Student: The target is a virulence factor from Consotaella.

Target sequence: MPTVEIEVLFWRDIPAAVTVRTPDRSTRLEMPIRFAEAIDAVSSRFTADSVSQAWRFATAQIETEDPQDAAENAVRQLDKSYGPARLNALIANDGNAV

Starting antibody Fv: VH: QVQLVQSGAEVKKPGASVKVSCKASGYTFTKKIMHWVRQAPGQGLEYMGWINPENGKTNYAQKFQGRVTMTRDTSISTVYMEVRRLRSDDTAVYYCATRSYSSAVWGQGTLVTVSS VL: DIVMTQSPSSLSASVGDRVTITCRASQNINFLLHWYQHEPGKAPKLLIYATSGLRGGVTSRFSGSGSGTDFTLTISTLQPEDFATYYCLQVKRFPSTFGGGTKVDIK

Here is the predicted structure of the unmutated complex.
């Protein structure tokens, strides 16, 4: 099976997007809008430099015949894992996990 | 429901100053940085800088250093932007805006005309 | 300052056309690029945030793509209300900087 790279983009500890990379191309999928809204709720209180410097990403490699489906599954798993209570806790803690 | 309402159009002579106000409503005023952008006739949008209403800190793009001053009055949820020593090329529509990762709200714009 | 080079500076198109506008940054801005629509007499309107994020209330005819230094805004089926000037904006580094704009006119 082909190996692809899955990259999850975070602002502090809030996921924002998933990118799938193969040697030939990359495709970016946004998280559902409630994640962008969570980032807005926290980041609007900080300076542009502080906000810009808080972006980070995490990567993993997976084996799949369908890179697009793998990225969509990653988005769904993150969406399920970051329910409203978890996002509210992140918002209350300046975007950081406790 | 977030709304930014700016002061009315101004006509000024070269060498004068202008002070444009931007009144915010529909959110906690101190919780969002206020940005200023202008557009001269026939030109593109030009970023000027920002003010943090919570503490009054500012940052100006280099072109505007020394001529632009931004202030705020938290008691009336209002930001002010002043341009001193006006030149004809300062003729523009001036906008205030809040901006975050995925949203933006803009004032209606204030036309400042500098002519002799 | 990061220079944003936008092309074309203007174009003429008919209703129903597919329109593509590009923006190039003078240095890597990752994904921290927004697209604005600006009609004369109105305030600028945020269309696309962070390269590809679609604002609520913005029609899906608009899409954004790119990364690093090269970015694209696409209007899949041009409508009468889309005749405006479009700007990219980088927000990675102060001062934020706009592209020069692309005026989309009726043919």
């Amino acid at each position: 099976m082909p190996t692809v790279e899955i990259e999850v983009l975070f602002w502090r500890d809030i996921p924002a997007a998933v990118t799938v990379r193969t040697p030939d191309r990359s495709t970016r999928l946004e998280m559902p809008i409630r994640f962008a809204e969570a980032i807005d709720a926290v980041s609007s209180r900080f300076t542009a430099d502080s906000v810009s410097q808080a972006w980070r990403f995490a990567t993993a490699q997976i084996e799949t015949e369908d890179p697009q489906d793998a990225a969509e599954n990653a988005v769904r798993q993150l969406d399920k894992s970051y329910g409203p209570a978890r996002l509210n806790a992140l918002i209350a803690n300046d975007g950081n996990a406790v | 429901q977030v709304q930014l309402v700016q002061s009315g159009a101004e006509v000024k002579k070269p060498g004068a100053s202008v002070k444009v106000s931007c009144k915010a409503s529909g959110y906690t005023f101190t919780k969002k940085i206020m940005h200023w952008v202008r557009q001269a006739p026939g030109q593109g949008l030009e970023y000027m800088g920002w003010i943090n209403p919570e503490n009054g800190k500012t940052n100006y793009a280099q072109k505007f250093q020394g001529r632009v001053t931004m202030t705020r009055d938290t008691s009336i949820s209002t930001v002010y932007m002043e341009v001193r020593r006006l030149r004809s090329d300062d003729t523009a529509v001036y906008y205030c805006a809040t901006r975050s990762y995925s949203s933006a709200v803009w004032g209606q714009g204030t036309l400042v005309t500098v002519s002799s | 300052d990061i220079v944003m080079t936008q092309s074309p500076s203007s174009l003429s198109a008919s209703v129903g056309d597919r329109v593509t506008i590009t923006c190039r940054a003078s240095q890597n801005i990752n994904f921290l690029l927004h697209w604005y629509q600006h009609e004369p007499g109105k305030a600028p309107k945020l269309l696309i945030y962070a390269t590809s994020g679609l604002r609520g209330g913005v029609t899906s005819r608009f899409s954004g793509s790119g990364s690093g230094t090269d970015f694209t805004l696409t209007i899949s089926t041009l409508q009468p209300e889309d005749f405006a000037t479009y700007y990219c904006l980088q927000v990675k580094r102060f001062p934020s900087t706009f592209g020069g704009g692309t005026k989309v006119d009726i043919k």

Tutor: Every structure and outcome here comes from computer prediction, with nothing measured in the lab.

Student: Numbering each chain sequentially, what does light-chain Ser96Glu in CDR-L3 do?

Tutor: It is predicted to improve binding. Serine makes no lasting contact, while the longer glutamate just reaches target Ala48, too faint a touch to explain the gain. This variant becomes the working design.

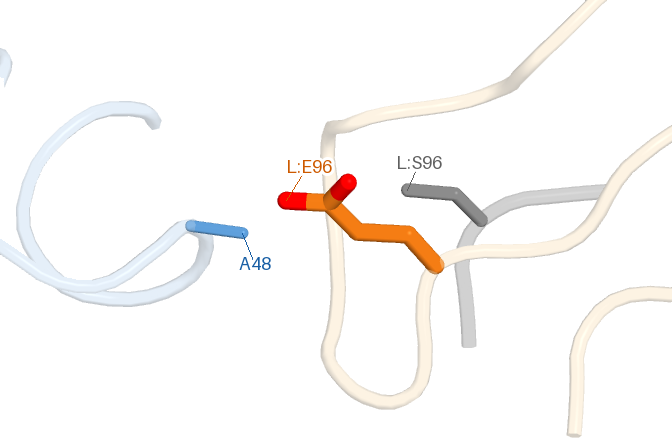
Light-chain Ser96Glu near target Ala48, with the old side chain gray, the new one orange and target residues blue. Each close-up shows one of several predicted models, with close polar atoms joined by dashes; a bond that most other predictions lack is treated as absent in the text.

Student: What about light-chain Phe31Asp in CDR-L1 with Ser52Glu in CDR-L2?

Tutor: Predicted binding is far weaker. Phe31 rests against target Leu9, Arg28 and Trp55, and light-chain Ser52 hydrogen-bonds to target Glu30. The variant has no reliable placement. Losing the ring or setting one acid beside another could each be responsible.

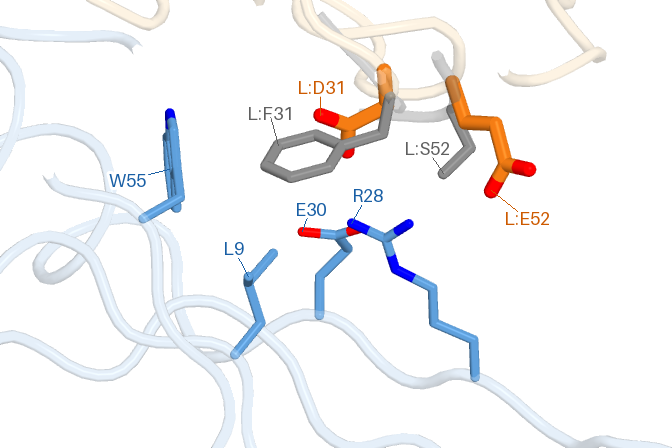
Light-chain Phe31Asp and Ser52Glu, with target Leu9, Arg28, Glu30 and Trp55.

Student: And light-chain Leu32Asp, in CDR-L1?

Tutor: That ranks lower. Leucine lies against target Trp55, whereas aspartate only grazes Trp55 and Ser52, and heavy-chain Ile33 loses contact with target Thr47. A short, charged group is probably a poor partner for the tryptophan ring.

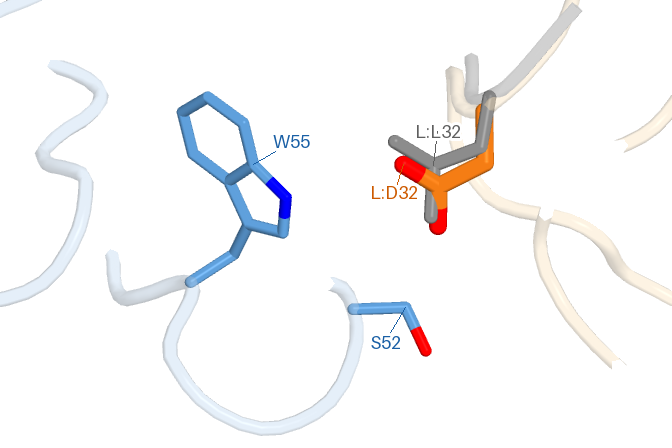
Light-chain Leu32Asp beside target Ser52 and Trp55.

Student: How does heavy-chain Ser102Asp fare, in CDR-H3?

Tutor: It is predicted to bind much worse. Serine hydrogen-bonds to target Asp40 through both backbone and side chain; with aspartate, the complex cannot be modelled with confidence. Trading a hydroxyl donor for a negative charge likely repels Asp40.

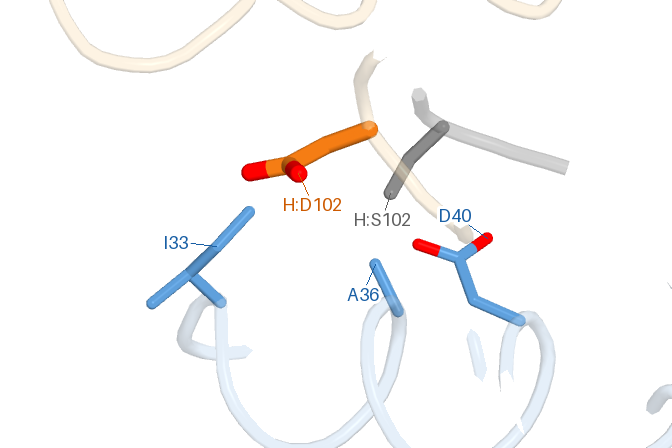
Heavy-chain Ser102Asp laid onto the earlier design's pose, with target Ile33, Ala36 and Asp40.

Student: Suppose we combine heavy-chain Ser100Gly in CDR-H3 and light-chain Asn30Arg in CDR-L1.

Tutor: The predicted effect is positive, and both carry forward. Glycine gives up serine's hydrogen bond to target Asp40, but heavy-chain Ser103 gains one. Arg30 bonds to the backbone of target Ser52, where asparagine had no stable contact. This outweighs lost contacts from heavy-chain Ile33 to target Thr47 and from light-chain Phe31 and Ser52 to target Arg28 and Glu30, though neither replacement can be credited alone.

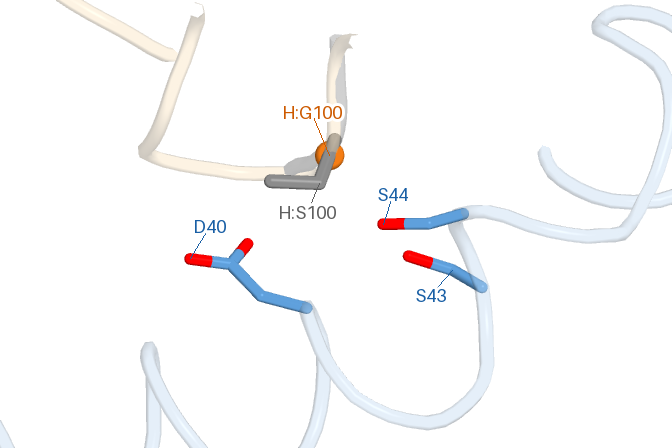
Heavy-chain Ser100Gly near target Asp40, Ser43 and Ser44.

Student: What happens with heavy-chain Gly100Tyr and Tyr101Ser, plus light-chain Leu32Phe?

Tutor: The variant ranks far lower, and its placement is uncertain. In the working design, Gly100 skims target Asp40, Ser43 and Ser44, Tyr101 nestles against Ala36, Ile39 and Trp55, and Leu32 meets Ser52 and Trp55. Removing Tyr101's ring may empty a hydrophobic patch, but crowding from the other replacements could matter too.

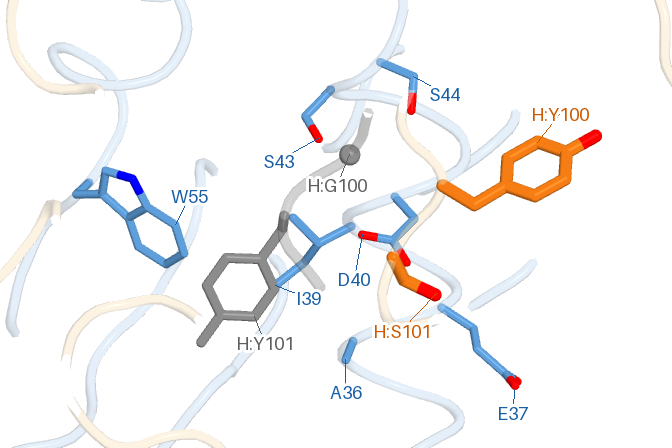
Heavy-chain Gly100Tyr and Tyr101Ser laid onto the earlier design's pose, with target residues including Ala36, Ile39, Asp40 and Trp55.

Student: And heavy-chain Lys32Trp in CDR-H1 with light-chain Val91Ile in CDR-L3?

Tutor: Together they are predicted to impair binding severely. Lys32 leans on target Ser44, and Val91 brushes Ala48 and Ser52. Both replacements add bulk that may not fit, but no trustworthy complex emerges to show it.

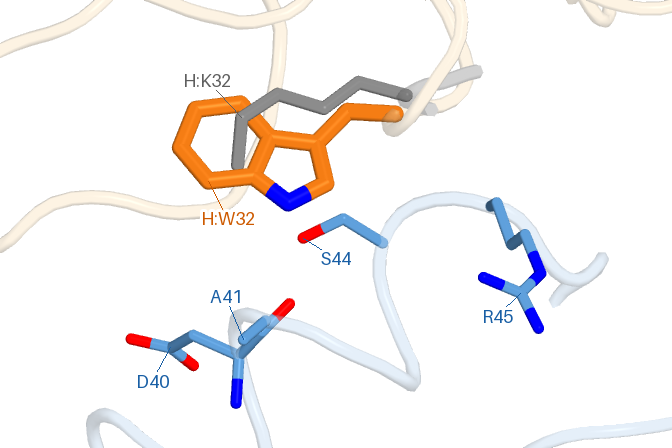
Heavy-chain Lys32Trp laid onto the earlier design's pose, with target Asp40, Ala41, Ser44 and Arg45.

Student: What does light-chain Gly53Asn do in CDR-L2?

Tutor: Predicted binding is stronger, so it joins the working design. Glycine hardly reaches target Glu30, while asparagine settles against it. A neutral, polar side chain plausibly fills the gap without repelling the acid.

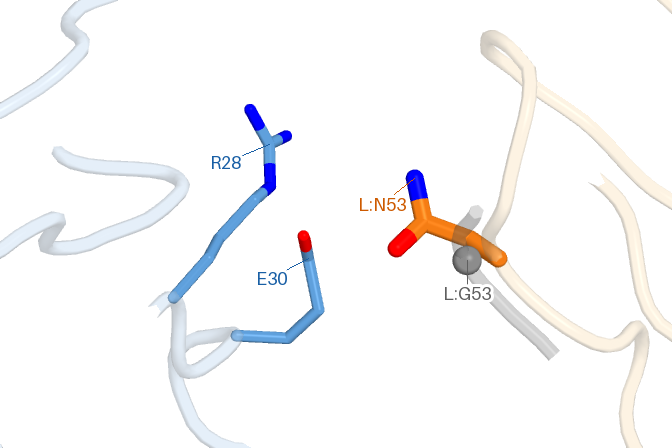
Light-chain Gly53Asn beside target Arg28 and Glu30.

Student: How about heavy-chain Asn52Leu in CDR-H2 and Arg99Lys in CDR-H3, with light-chain Lys92His in CDR-L3?

Tutor: This ranks higher, and all three stay. Leu52 turns a glancing touch on target Arg45 into close contact, perhaps along its hydrocarbon stem. Lys99, like the arginine, only skims target Ser44. His92 bonds to target Ser52 through its side chain, where lysine used its backbone. Light-chain Arg30 adds a bond to target Trp55's backbone, while light-chain Glu96 leaves Ala48. The individual contributions cannot be separated.

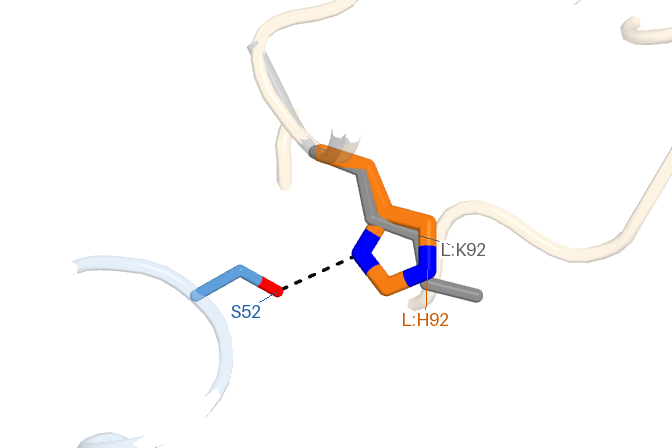
Light-chain Lys92His beside target Ser52.

Student: What of heavy-chain Lys32Tyr with light-chain Leu32Thr?

Tutor: The predicted effect is strongly negative, with no dependable arrangement of the complex. A rigid ring replaces the flexible lysine at target Ser44, and threonine offers target Ser52 and Trp55 less nonpolar surface than leucine. Either might be the cause.

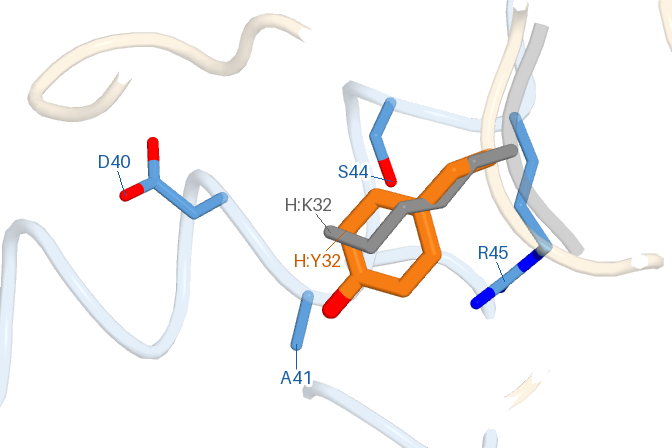
Heavy-chain Lys32Tyr near target Asp40, Ala41, Ser44 and Arg45.

Student: And light-chain Leu32Tyr with Phe94Gln, in CDR-L3 of the same chain?

Tutor: That pair is predicted to bind far worse. Tyr32 keeps leucine's contacts and adds a hydrogen bond to target Ser52's backbone. Gln94 keeps the backbone bond to target Asp49 and also meets Thr47. However, light-chain Arg30 loses its bonds to the target backbone at Ser52 and Trp55, so local gains may come at a neighbor's expense.

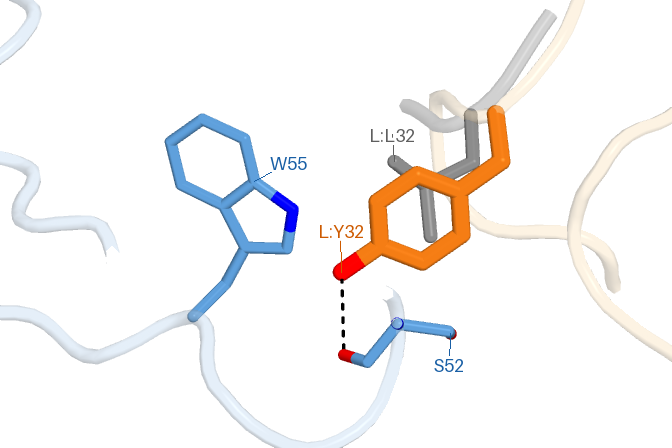
Light-chain Leu32Tyr beside target Ser52 and Trp55.

Student: What does heavy-chain Ser102Pro give?

Tutor: Much weaker predicted binding, and no convincing placement. Proline has neither serine's hydroxyl nor its backbone NH, so it cannot donate hydrogen bonds to target Asp40. Together with the aspartate result, that suggests serine's bonding here is important.

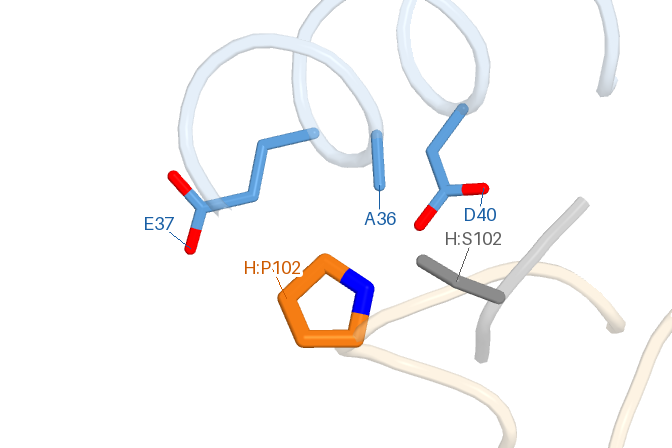
Heavy-chain Ser102Pro laid onto the earlier design's pose, with target Ala36, Glu37 and Asp40.

Student: What about light-chain Leu32Phe by itself?

Tutor: It ranks lower. Phenylalanine contacts target Ser52 and Trp55 as leucine does, yet light-chain Arg30 loses its bonds to their backbone. The same loss accompanies tyrosine, so a ring here probably displaces the arginine.

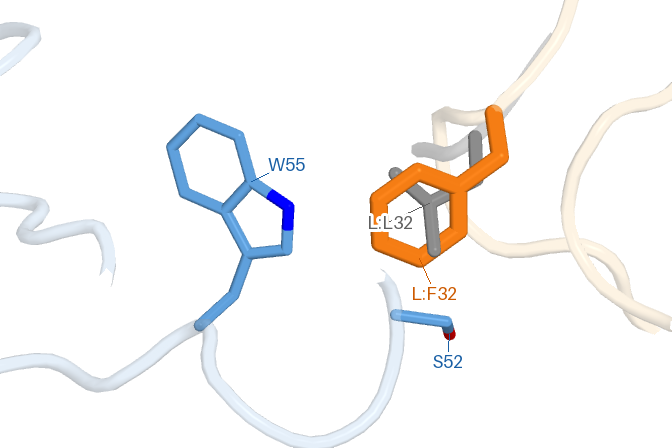
Light-chain Leu32Phe beside target Ser52 and Trp55.

Student: And light-chain Arg30Thr with Phe31Ile?

Tutor: These are predicted to impair binding greatly. Threonine loses arginine's bonds to the target backbone and makes no stable contact. Isoleucine only grazes target Leu9 and Arg28, where phenylalanine sat against Leu9 and Trp55. Both seem too short, though their shares of the loss are unknown.

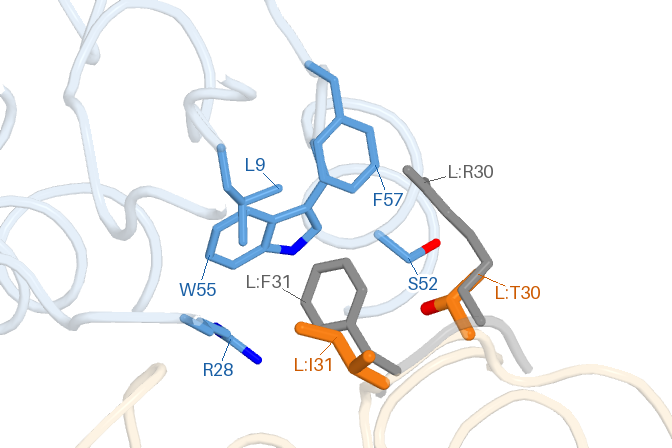
Light-chain Arg30Thr and Phe31Ile, with target Leu9, Arg28, Ser52, Trp55 and Phe57.

Student: How does heavy-chain Ile33Tyr do, in CDR-H1?

Tutor: It ranks far lower. Tyrosine retains isoleucine's backbone bond to target Ser44 and its contacts with Arg45, Phe46 and Thr47. Heavy-chain Lys31 gains contact with target Arg45, and light-chain Tyr49 with Ala36, but heavy-chain Glu54 loses its salt bridge to Arg45. The larger ring may disturb that charge pairing.

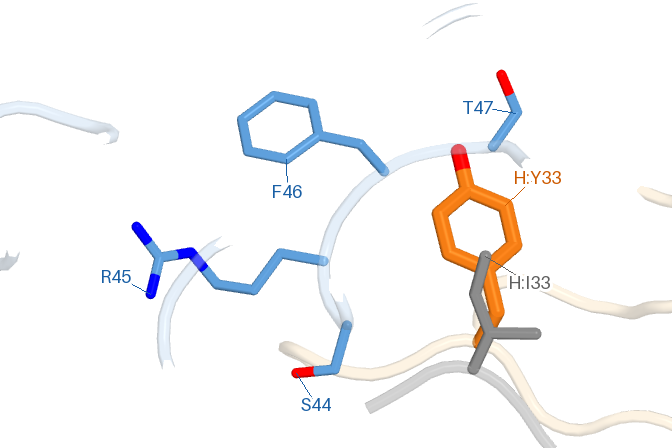
Heavy-chain Ile33Tyr with target Ser44, Arg45, Phe46 and Thr47.

Student: And heavy-chain Ile33Phe, Gly100Ser and Tyr101Phe together?

Tutor: The predicted effect is sharply negative, and the model cannot place the antibody reliably. The variant puts another ring where Ile33 meets target Arg45 through Thr47, restores a side chain near Asp40 and Ser44, and removes Tyr101's hydroxyl. The ring fits the previous result, but is not isolated as the cause.

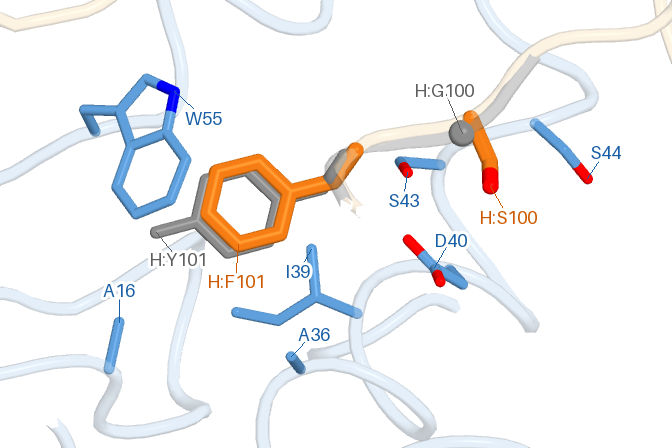
Heavy-chain Gly100Ser and Tyr101Phe, with target residues including Ala36, Ile39, Asp40, Ser44 and Trp55.

Student: Which design comes out best overall?

Tutor: The one with heavy-chain Asn52Leu, Arg99Lys and Ser100Gly, and light-chain Asn30Arg, Gly53Asn, Lys92His and Ser96Glu. It ranks far above the start, with a confidently predicted interface.

Final sequence: VH: QVQLVQSGAEVKKPGASVKVSCKASGYTFTKKIMHWVRQAPGQGLEYMGWILPENGKTNYAQKFQGRVTMTRDTSISTVYMEVRRLRSDDTAVYYCATKGYSSAVWGQGTLVTVSS VL: DIVMTQSPSSLSASVGDRVTITCRASQNIRFLLHWYQHEPGKAPKLLIYATSNLRGGVTSRFSGSGSGTDFTLTISTLQPEDFATYYCLQVHRFPETFGGGTKVDIK

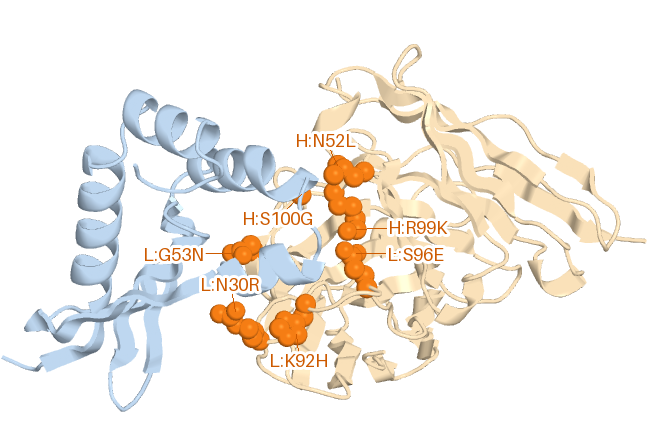
The final complex, with the target pale blue, the binder pale orange and side chains that differ from the start as orange spheres.

Student: So what does this target want from a binder?

Tutor: The predictions favor small hydrogen-bond donors around target Asp40, supplied by heavy-chain Ser102 and Ser103, with Tyr101 covering the neighboring hydrophobic patch. Around target Ser44 through Thr47, they favor compact, nonpolar heavy-chain Ile33, supported by Lys32, Trp50 and Leu52, with Glu54 pairing with target Arg45.

On the light chain, they favor aromatic Phe31 and medium-sized Leu32 against target Trp55, long Arg30 reaching the target backbone, and polar His92 and Asn53 at target Ser52 and Glu30. Glu96 is favored too, for unclear reasons.

They disfavor aspartate or proline at heavy-chain 102, rings at heavy-chain 33, and aspartate or rings at light-chain 32. Rings at heavy-chain 32 and shorter residues at light-chain 30 and 31 also look unfavorable, although that evidence comes only from combined replacements.